The target was a DUF1266 domain-containing protein from the Paenibacillaceae, or possibly one domain of it. Its binding site spanned several helices and loops, mixing aromatic and aliphatic side chains with charged ones. The binder was an 85-residue minibinder. Nothing was measured: all structures and outcomes described here were computed predictions.

Target sequence: MGWFSRKPSFYEINKLPENEEKLMCFGSVLVSTNHVYSQTSILNFEEKYIETYRDGLAEMWEIVDAATAKETIEWLLNEGHRTKYNDIILEIIKSNGRPEGIEQEIVDSFNEGCKTLFSVSKGKVKFTSPEDIVNFKTMEAWDYERVGFLARTCCFLNYITREEAMSYLQTVAKLSSKAYPDWEAYMVGFLLGRSVSFSSDIYGLALSAEELIKGKKYVLNKYPLNTF

Starting binder sequence: NPLYDRLQKIYYAIMYVKHELGELDEELEDAIKEAEKIYKENGSEVAKEAAETLEDIKDEVEAVIEALWYALLRLEKILRKLKAQ

Here is the predicted structure of the unmutated complex.
């Protein structure tokens, strides 16, 4: 006679085998800002979120079907914001914050992003410091994190198949591990790439990134970037 | 823009609260697993009751996290409109 019965949670039902769970690292920070942290380790979403994601992808991404989903993901993989903005970041750093020919709004947004990163780095995980920022190489993670997010959400909306989503995640894993030595560097690239190309509002993302890296339960801790 | 700045501070505050609730949600899961283990090993009825109570509390915390996500989505729309002006 069983008096104690605990229904498995949505996240326990959807638990992935290790080789697939590690691919959930990509897009995990963006997913974590929307959901509980348990969502970051699984591919599927609860059905109640269908309309929210359908509306959000249409409004923010102009993604409304399989064709627009694949076109957008492949644009991020092949071009992304990095092709326009990466050299801009490098010039701001090289000029010690006094670049020629760069719009002041972009310079200010980059500097505000750095200020936020230094503030969060007083916590449990130190992403970067003023002394370390001169070693910045690439914002590619901003594009790759978004591939991860779109692969997962487009799969949820049936715009791409599970196999297509996993293939995109495998591609971004190889690109990311080639571009960055560790998750801390990946997150600096992600957050500063966002700052110059989209919005310097990175505080919440930085908090989530810090938690996902340091927490032993989380995919970014379980699967070091250099193992991809 | 003073309204943009004020709303952005509120947005950051909500993000911080949501982050803290995310940590609490994980602490609740750990406590539930511990209580379940104690019940399985010892048959403790208090441990069983604790696990069931903590499950209910965890469900409530997760509902708040979801509500905060929807609040952030609404603020994002307003912030974008203010920036475009």
């Amino acid at each position: 006679m069983g008096w104690f019965s605990r229904k498995p949670s949505f996240y326990e039902i959807n638990k992935l085998p290790e080789n697939e769970e590690k691919l959930m690292c990509f897009g995990s920070v963006l997913v974590s800002t929307n959901h509980v942290y348990s969502q970051t380790s699984i591919l599927n979403f609860e059905e109640k979120y269908i309309e929210t994601y359908r509306d959000g992808l249409a409004e923010m991404w102009e993604i409304v079907d399989a064709a627009t989903a694949k076109e957008t993901i492949e644009w991020l993989l092949n071009e992304g914001h990095r092709t326009k903005y990466n050299d801009i970041i490098l010039e701001i750093i090289k000029s010690n914050g006094r670049p020629e020919g760069i719009e002041q709004e972009i310079v200010d947004s980059f500097n505000e992003g750095c200020k936020t990163l230094f503030s969060v780095s007083k916590g449990k995980v130190k992403f970067t410091s003023p002394e370390d920022i001169v070693n910045f190489k690439t914002m590619e993670a901003w594009d790759y994190e978004r591939v991860g997010f779109l692969a997962r959400t487009c799969c949820f909306l049936n715009y791409i198949t599970r196999e297509e989503a996993m293939s995109y995640l495998q591609t971004v894993a190889k690109l990311s591990s080639k571009a960055y030595p560790d998750w801390e560097a990946y997150m600096v690239g992600f957050l500063l790439g966002r700052s110059v190309s989209f919005s310097s509002d990175i505080y919440g993302l930085a908090l989530s990134a810090e938690e996902l890296i340091k927490g032993k339960k989380y995919v970014l801790n379980k699967y070091p970037l250099n193992t991809f | 823009n003073p309204l943009y700045d004020r709303l952005q501070k509120i947005y950051y505050a909500i993000m911080y609260v949501k982050h803290e609730l995310g940590e609490l949600d994980e602490e609740l899961e750990d406590a539930i697993k511990e209580a379940e283990k104690i019940y399985k090993e010892n048959g403790s009825e208090v441990a069983k009751e604790a696990a069931e109570t903590l499950e209910d509390i965890k469900d409530e915390v997760e509902a708040v996290i979801e509500a905060l996500w929807y609040a952030l989505l609404r603020l994002e729309k307003i912030l974008r409109k203010l920036k475009a002006q």

The binder met the site with two helices. The first ran past target Asp201, Tyr203, Tyr37 and Lys217 toward Arg6. The second placed binder Trp69 against target Asn34, His35, Tyr49, Thr52 and Tyr53. Each trial mutated the running best binder, initially the starting design, and was compared with it.

## Trial 1: Position 66

With Glu66 to Phe, the binder was expected to bind far less tightly. On the second helix, Glu66 had formed a salt bridge with target Lys48 and rested against Tyr49. The variant could not be placed reliably on the target, so the cause was uncertain, although a large, rigid ring may have fitted poorly here. The starting design was retained.

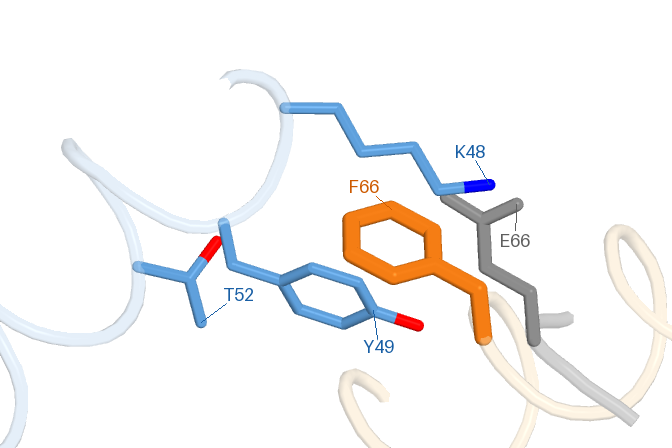
Glu66 to Phe, with the old side chain in gray, the new one in orange, and target Lys48, Tyr49 and Thr52 in blue. Each close-up shows one of several predicted models, with close polar atoms joined by dashes; some don't hold up in repeat predictions, and the text doesn't count them.

## Trial 2: Positions 26 and 70

When Glu26 to Ile and Tyr70 to Leu were applied, predicted binding weakened greatly. Glu26, on the first helix, had hydrogen-bonded to target Ser38, paired with Lys217 and touched Tyr218. Tyr70, on the second, had lain against target Tyr49 and Thr52. No dependable complex emerged, and the pair was dropped without either mutation being singled out.

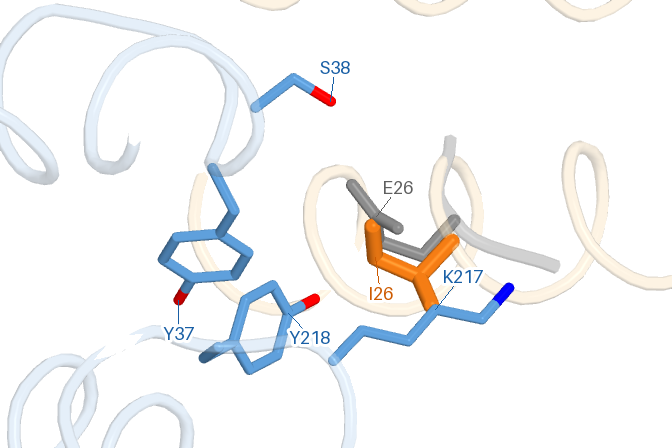
Glu26 to Ile beside target Tyr37, Ser38, Lys217 and Tyr218.

## Trial 3: Positions 29 and 36

After Glu29 to His and Glu36 to Gln, affinity was predicted to fall sharply. Both first-helix glutamates had formed salt bridges with target Arg6, though Glu29 also lay near the like-charged target Glu12. Removing both acids plausibly loosened the hold on the arginine, but the variant's position was too uncertain to confirm this. Neither mutation was kept.

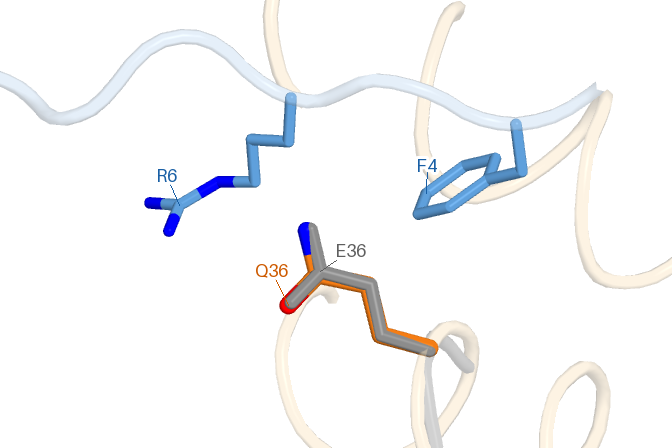
Glu36 to Gln near target Phe4 and Arg6, with the variant superimposed on the earlier design's pose.

## Trial 4: Position 8

Given Gln8 to Asn, the variant was expected to roughly equal the running best in binding. Gln8, early in the first helix, had only grazed target Asp201, and the shorter amide made no lasting contact, so there was probably little to lose. Binder Lys77 also lost its salt bridge to target Glu59. The starting design remained the running best.

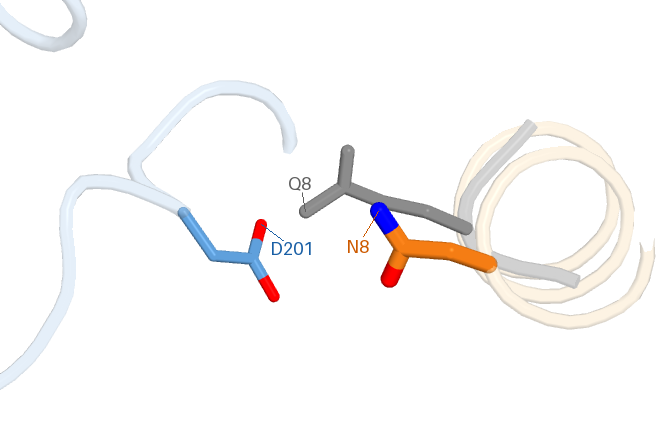
Gln8 to Asn near target Asp201.

## Trial 5: Positions 15 and 26

With Met15 to Glu and Glu26 to Thr, the binder was expected to bind more tightly. Met15 had rested against target Thr33 and Gly204. Glu15 stayed against Gly204 and hydrogen-bonded to its backbone, perhaps offsetting repulsion from target Asp201. Thr26 gave up the Ser38 hydrogen bond and Lys217 salt bridge, but lay against target Lys217 and Tyr218 and hydrogen-bonded to the latter.

Meanwhile, binder Glu29 switched from target Arg6 to Lys217, and binder Tyr16 reached target Lys124. Both mutations were carried forward, their separate contributions unknown.

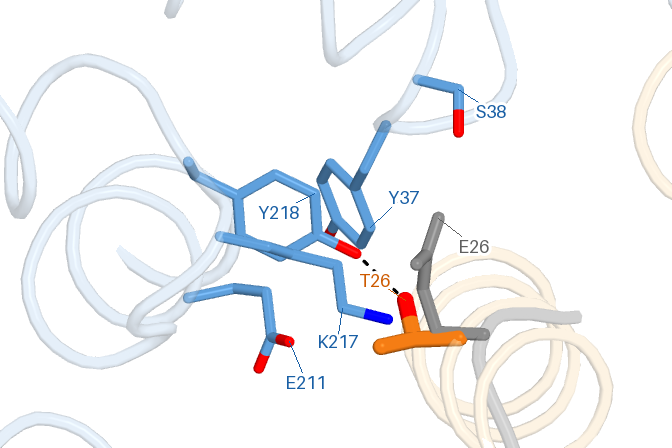
Glu26 to Thr among target Tyr37, Ser38, Glu211, Lys217 and Tyr218.

## Trial 6: Positions 20 and 40

When Glu20 to Leu and Lys40 to Tyr were applied to the first helix, predicted binding persisted almost unchanged. Leu20 forfeited the glutamate's salt bridge with target Lys124, while Tyr40 brushed target Trp3 where the lysine had had no regular partner. Gains elsewhere, including a hydrogen bond from binder Glu29 to target Ser38, may have balanced the loss. The pair was not adopted.

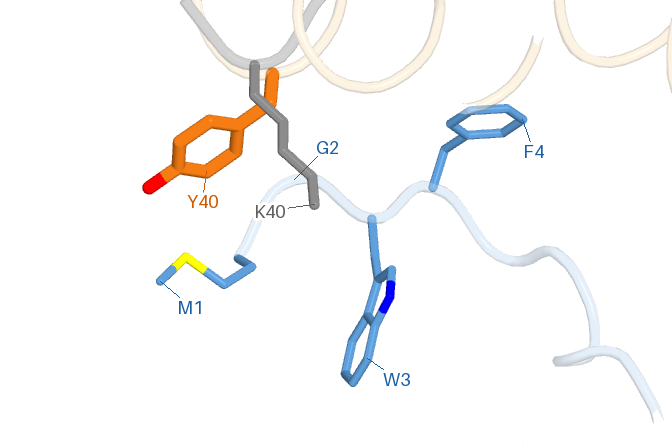
Lys40 to Tyr beside target Met1, Gly2, Trp3 and Phe4.

## Trial 7: Positions 29 and 69

Following Glu29 to Asn and Trp69 to Leu, computed affinity decreased steeply. Glu29 had paired with target Lys217, and Trp69 had hydrogen-bonded to target Asn34 while nestling among His35, Tyr49, Thr52 and Tyr53. Leucine offers neither the indole's breadth nor its hydrogen-bond donor, making it the likelier cause. However, the variant had no reliable binding mode and neither change was isolated. Both were discarded.

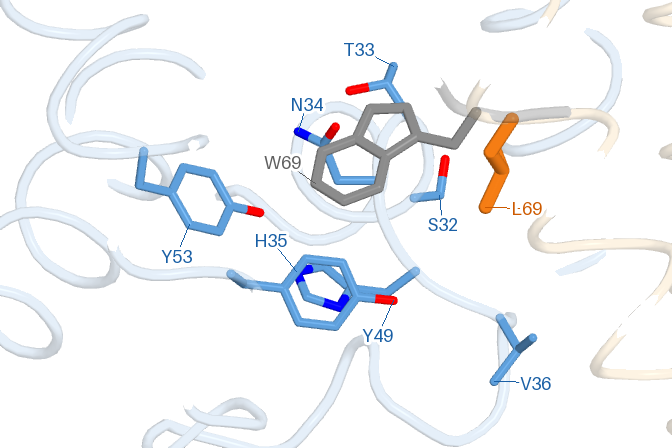
Trp69 to Leu with target Asn34, His35, Tyr49, Tyr53 and their neighbors.

## Trial 8: Positions 19 and 70

Given His19 to Thr and Tyr70 to Trp, the variant was expected to fall far short of the running best in binding. His19 had hydrogen-bonded to target Tyr37 and touched Leu207, while Tyr70 had leaned on target Tyr49 and Thr52. Threonine may have been too short or tryptophan too bulky, but no trustworthy arrangement was found to distinguish these possibilities. Neither was retained.

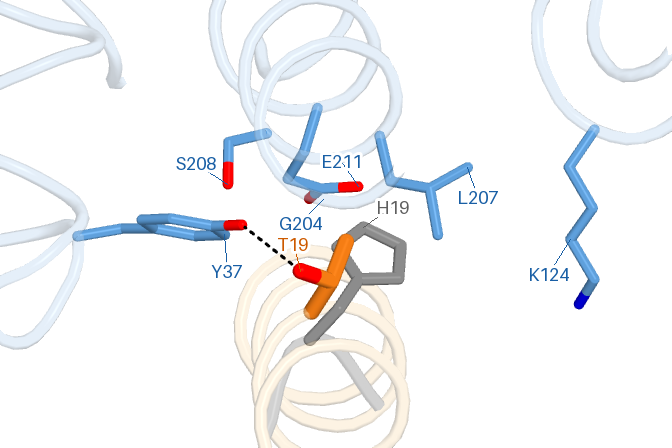
His19 to Thr amid target residues including Tyr37, Leu207, Ser208 and Glu211.

## Trial 9: Position 23

With Glu23 to Lys, the binder was expected to bind more tightly. Midway along the first helix, Glu23 had formed a salt bridge with target Lys214 but also lay close to the negatively charged Glu211. Lys23 gave up that bridge and settled against Glu211, suggesting that relief of repulsion was worth more than the lost pairing. The mutation joined the running best.

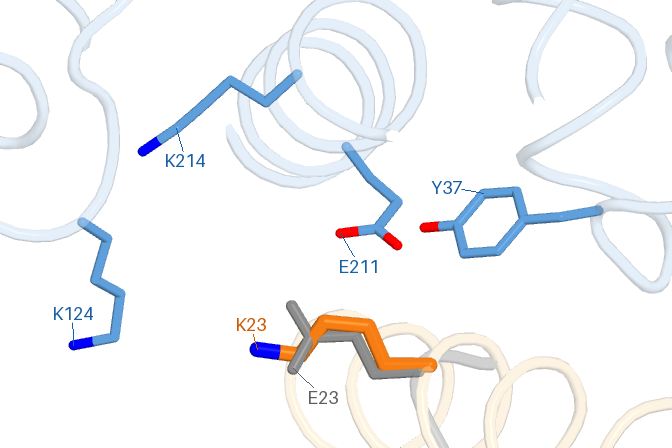
Glu23 to Lys near target Tyr37, Lys124, Glu211 and Lys214.

## Trial 10: Positions 8 and 22

When Gln8 to Tyr and Gly22 to Tyr were applied, modelled binding weakened greatly. Gln8 had by then acquired a hydrogen bond to target Asp201, which Tyr8 merely skimmed. Whereas Gly22 had scarcely reached target Tyr37, Tyr22 pressed against His35, Val36 and Tyr37 and hydrogen-bonded to the backbone of Ser32 and His35.

However, binder Glu15, Glu29 and Glu66 lost interactions with target Gly204, Lys217 and Tyr49, respectively. The added bulk may have shifted the binder, trading wider fit for local contact. Both mutations were dropped.

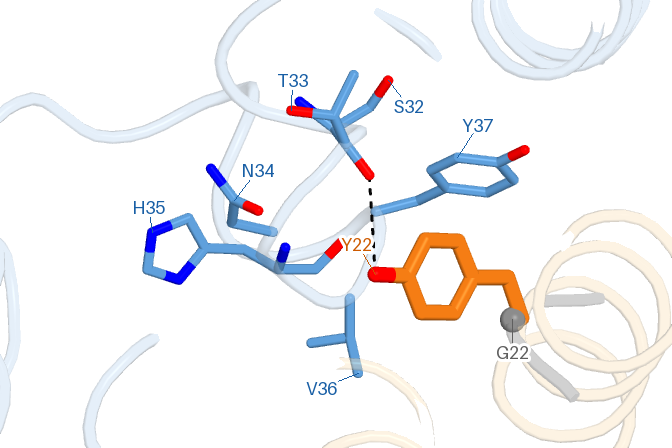
Gly22 to Tyr against the target segment from Ser32 to Tyr37.

## Trial 11: Position 55

After Glu55 to Tyr, affinity was predicted to stay about level. The second-helix glutamate had formed a salt bridge with target Arg6, whereas tyrosine found no consistent partner. Binder Glu52 gained contact with target Trp3, and binder Glu29 lost its bridge to target Lys217. Glu55 thus appeared dispensable, but it stayed in the running best.

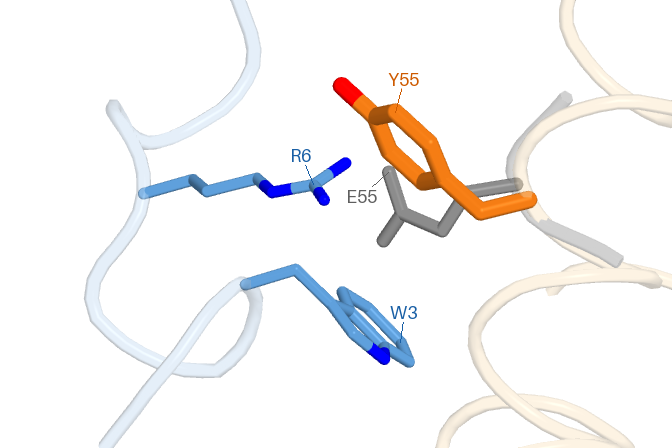
Glu55 to Tyr near target Trp3 and Arg6.

## Trial 12: Positions 11 and 22

Given Tyr11 to Lys and Gly22 to Gln, the variant was expected to surpass the running best in binding. Tyr11 had made no sustained contact, but Lys11 formed a salt bridge with target Asp201, the acid near binder Glu15. In place of glycine's faint touch on target Tyr37, Gln22 hydrogen-bonded to the backbone of Ser32 and His35.

Glutamine therefore reached the same backbone as tyrosine had, probably with less crowding. Binder Tyr16 also met target Leu207, while binder Glu29 lost its pairing with Lys217. Both mutations were carried forward, and neither could be credited alone.

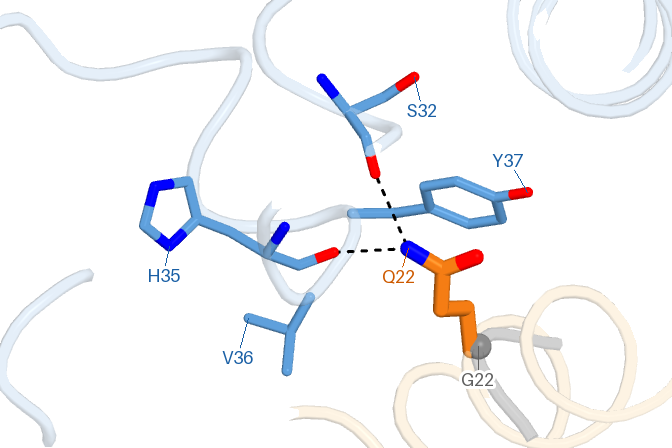
Gly22 to Gln beside target Ser32, His35, Val36 and Tyr37.

## Trial 13: Positions 18 and 66

With Lys18 to Glu and Glu66 to Val, the binder was expected to bind far less tightly. Lys18 had hydrogen-bonded to the backbone of target Thr33, a donor role that a carboxylate cannot fill. Valine could reproduce neither Glu66's salt bridge with target Lys48 nor its hydrogen bond to Tyr49. With the variant's placement unresolved, either change might have been responsible, and both were set aside.

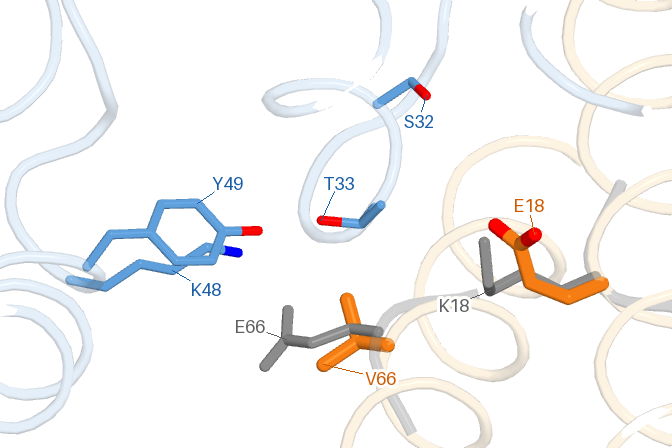
Lys18 to Glu and Glu66 to Val with target Ser32, Thr33, Lys48 and Tyr49.

## Trial 14: Position 12

When Tyr12 to Asn was applied, predicted binding was essentially unaltered. The first-helix tyrosine had lain against target Val120 and Tyr203, and the smaller asparagine kept only Tyr203. Compensation may have come from binder Gln8 hydrogen-bonding to target Asp201 and binder Glu52 meeting target Phe4. Tyr12 was retained.

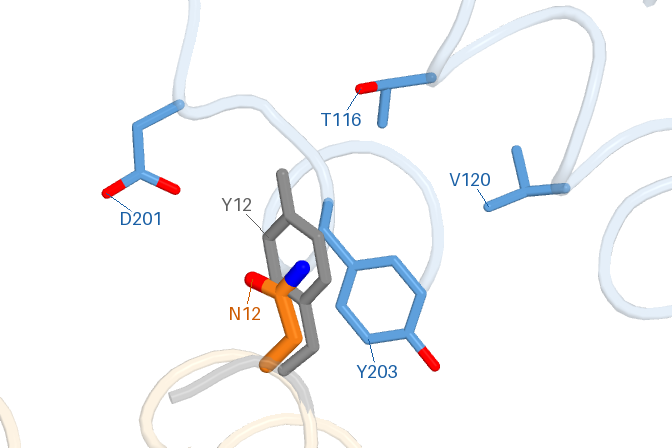
Tyr12 to Asn near target Thr116, Val120, Asp201 and Tyr203.

## Trial 15: Position 66

Following Glu66 to Ile, affinity was predicted to hold roughly steady. Isoleucine stayed against target Tyr49 but lost the hydrogen bond to it and the salt bridge with Lys48. Charge here therefore seemed unnecessary, at least in this background. By inference, phenylalanine's earlier trouble lay in its shape, and that of the valine variant in valine's smaller size or the accompanying Lys18 to Glu. The running best kept Glu66.

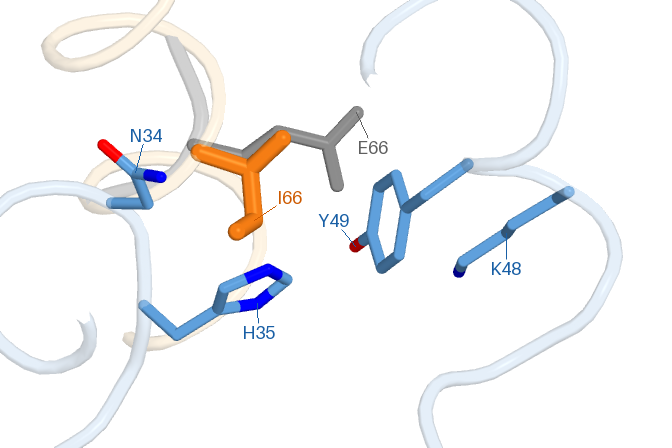
Glu66 to Ile among target Asn34, His35, Lys48 and Tyr49.

## Trial 16: Positions 29 and 73

Given Glu29 to Lys and Leu73 to Val, the variant was expected to fall short of the running best in binding. Lys29 removed a like-charge encounter with target Glu12 but only brushed Ser38. On the second helix, Val73 lost leucine's marginal contact with target Thr52, and binder Glu66 lost its hydrogen bond to target Tyr49. These small changes did not clearly explain the decline. Neither mutation was kept.

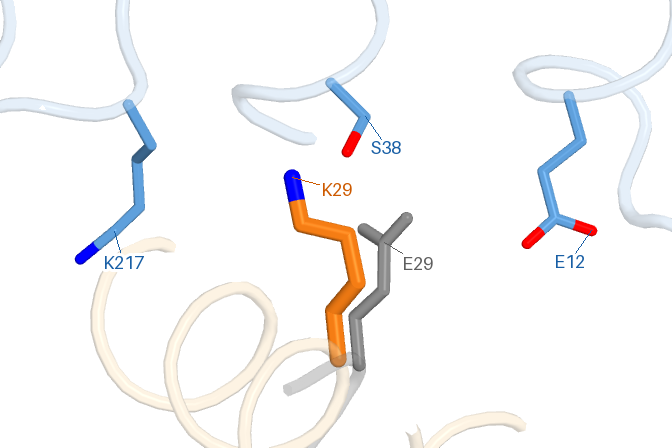
Glu29 to Lys near target Glu12, Ser38 and Lys217.

## Trial 17: Positions 11 and 26

With Lys11 to Asp and Thr26 to Leu, the binder was expected to bind less tightly. Asp11 replaced the salt bridge to target Asp201 with an encounter between like charges, and Leu26 leaned on target Tyr218 instead of Lys217. Binder Gln22 gained a hydrogen bond to target Tyr37, but binder Glu15 lost its bond to the Gly204 backbone and Tyr16 left target Leu207. Repulsion was a plausible cause, though leucine may have contributed. The pair was not adopted.

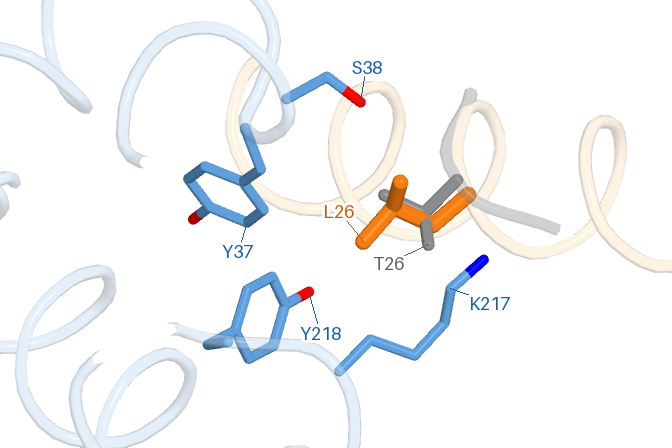
Thr26 to Leu beside target Tyr37, Ser38, Lys217 and Tyr218.

## The final design

The best design overall came from trial 12 and combined Tyr11 to Lys, Met15 to Glu, Gly22 to Gln, Glu23 to Lys and Glu26 to Thr. It was predicted to bind far better than the start, and its interface was modelled with confidence.

Final binder sequence: NPLYDRLQKIKYAIEYVKHELQKLDTELEDAIKEAEKIYKENGSEVAKEAAETLEDIKDEVEAVIEALWYALLRLEKILRKLKAQ

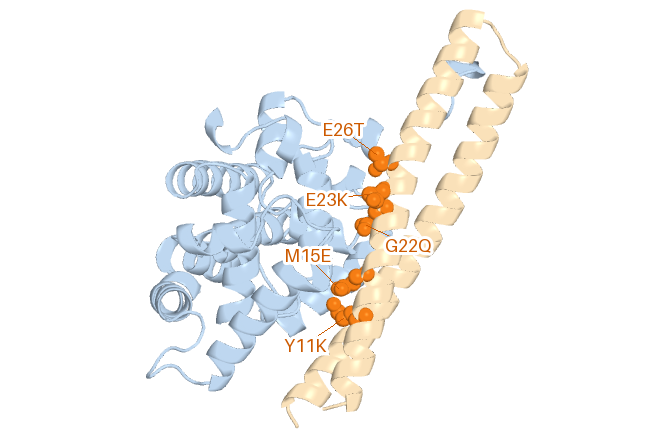
The whole final complex, with the target in pale blue, the binder in pale orange, and side chains that differ from the start as orange spheres.

On the binder's first helix, the predictions favored positive side chains facing the target's acids: Lys23 at Glu211, the only gain isolated by a single mutation, and Lys11 at Asp201. They also favored polar side chains able to reach the target's backbone, namely Glu15 at Gly204, Lys18 at Thr33, and Gln22 at Ser32 and His35. Binder His19 lay against target Leu207, a compact Thr26 and an acidic Asp30 met Lys217, and Glu36 paired with Arg6.

On the second helix, the favored designs kept the broad ring of Trp69 among target Asn34, His35, Tyr49 and Tyr53, with binder Tyr70 against Thr52. Position 66 accepted glutamate or isoleucine, and positions 8, 12 and 55 each tolerated the substitution tried there alone.

The predictions argued against phenylalanine at binder position 66 and glutamate at 23. Less certainly, because the mutations came in pairs, they also disfavored acids at 11 or 18, tyrosines at both 8 and 22, removal of the acids at both 29 and 36, and replacement of His19, Trp69 or Tyr70.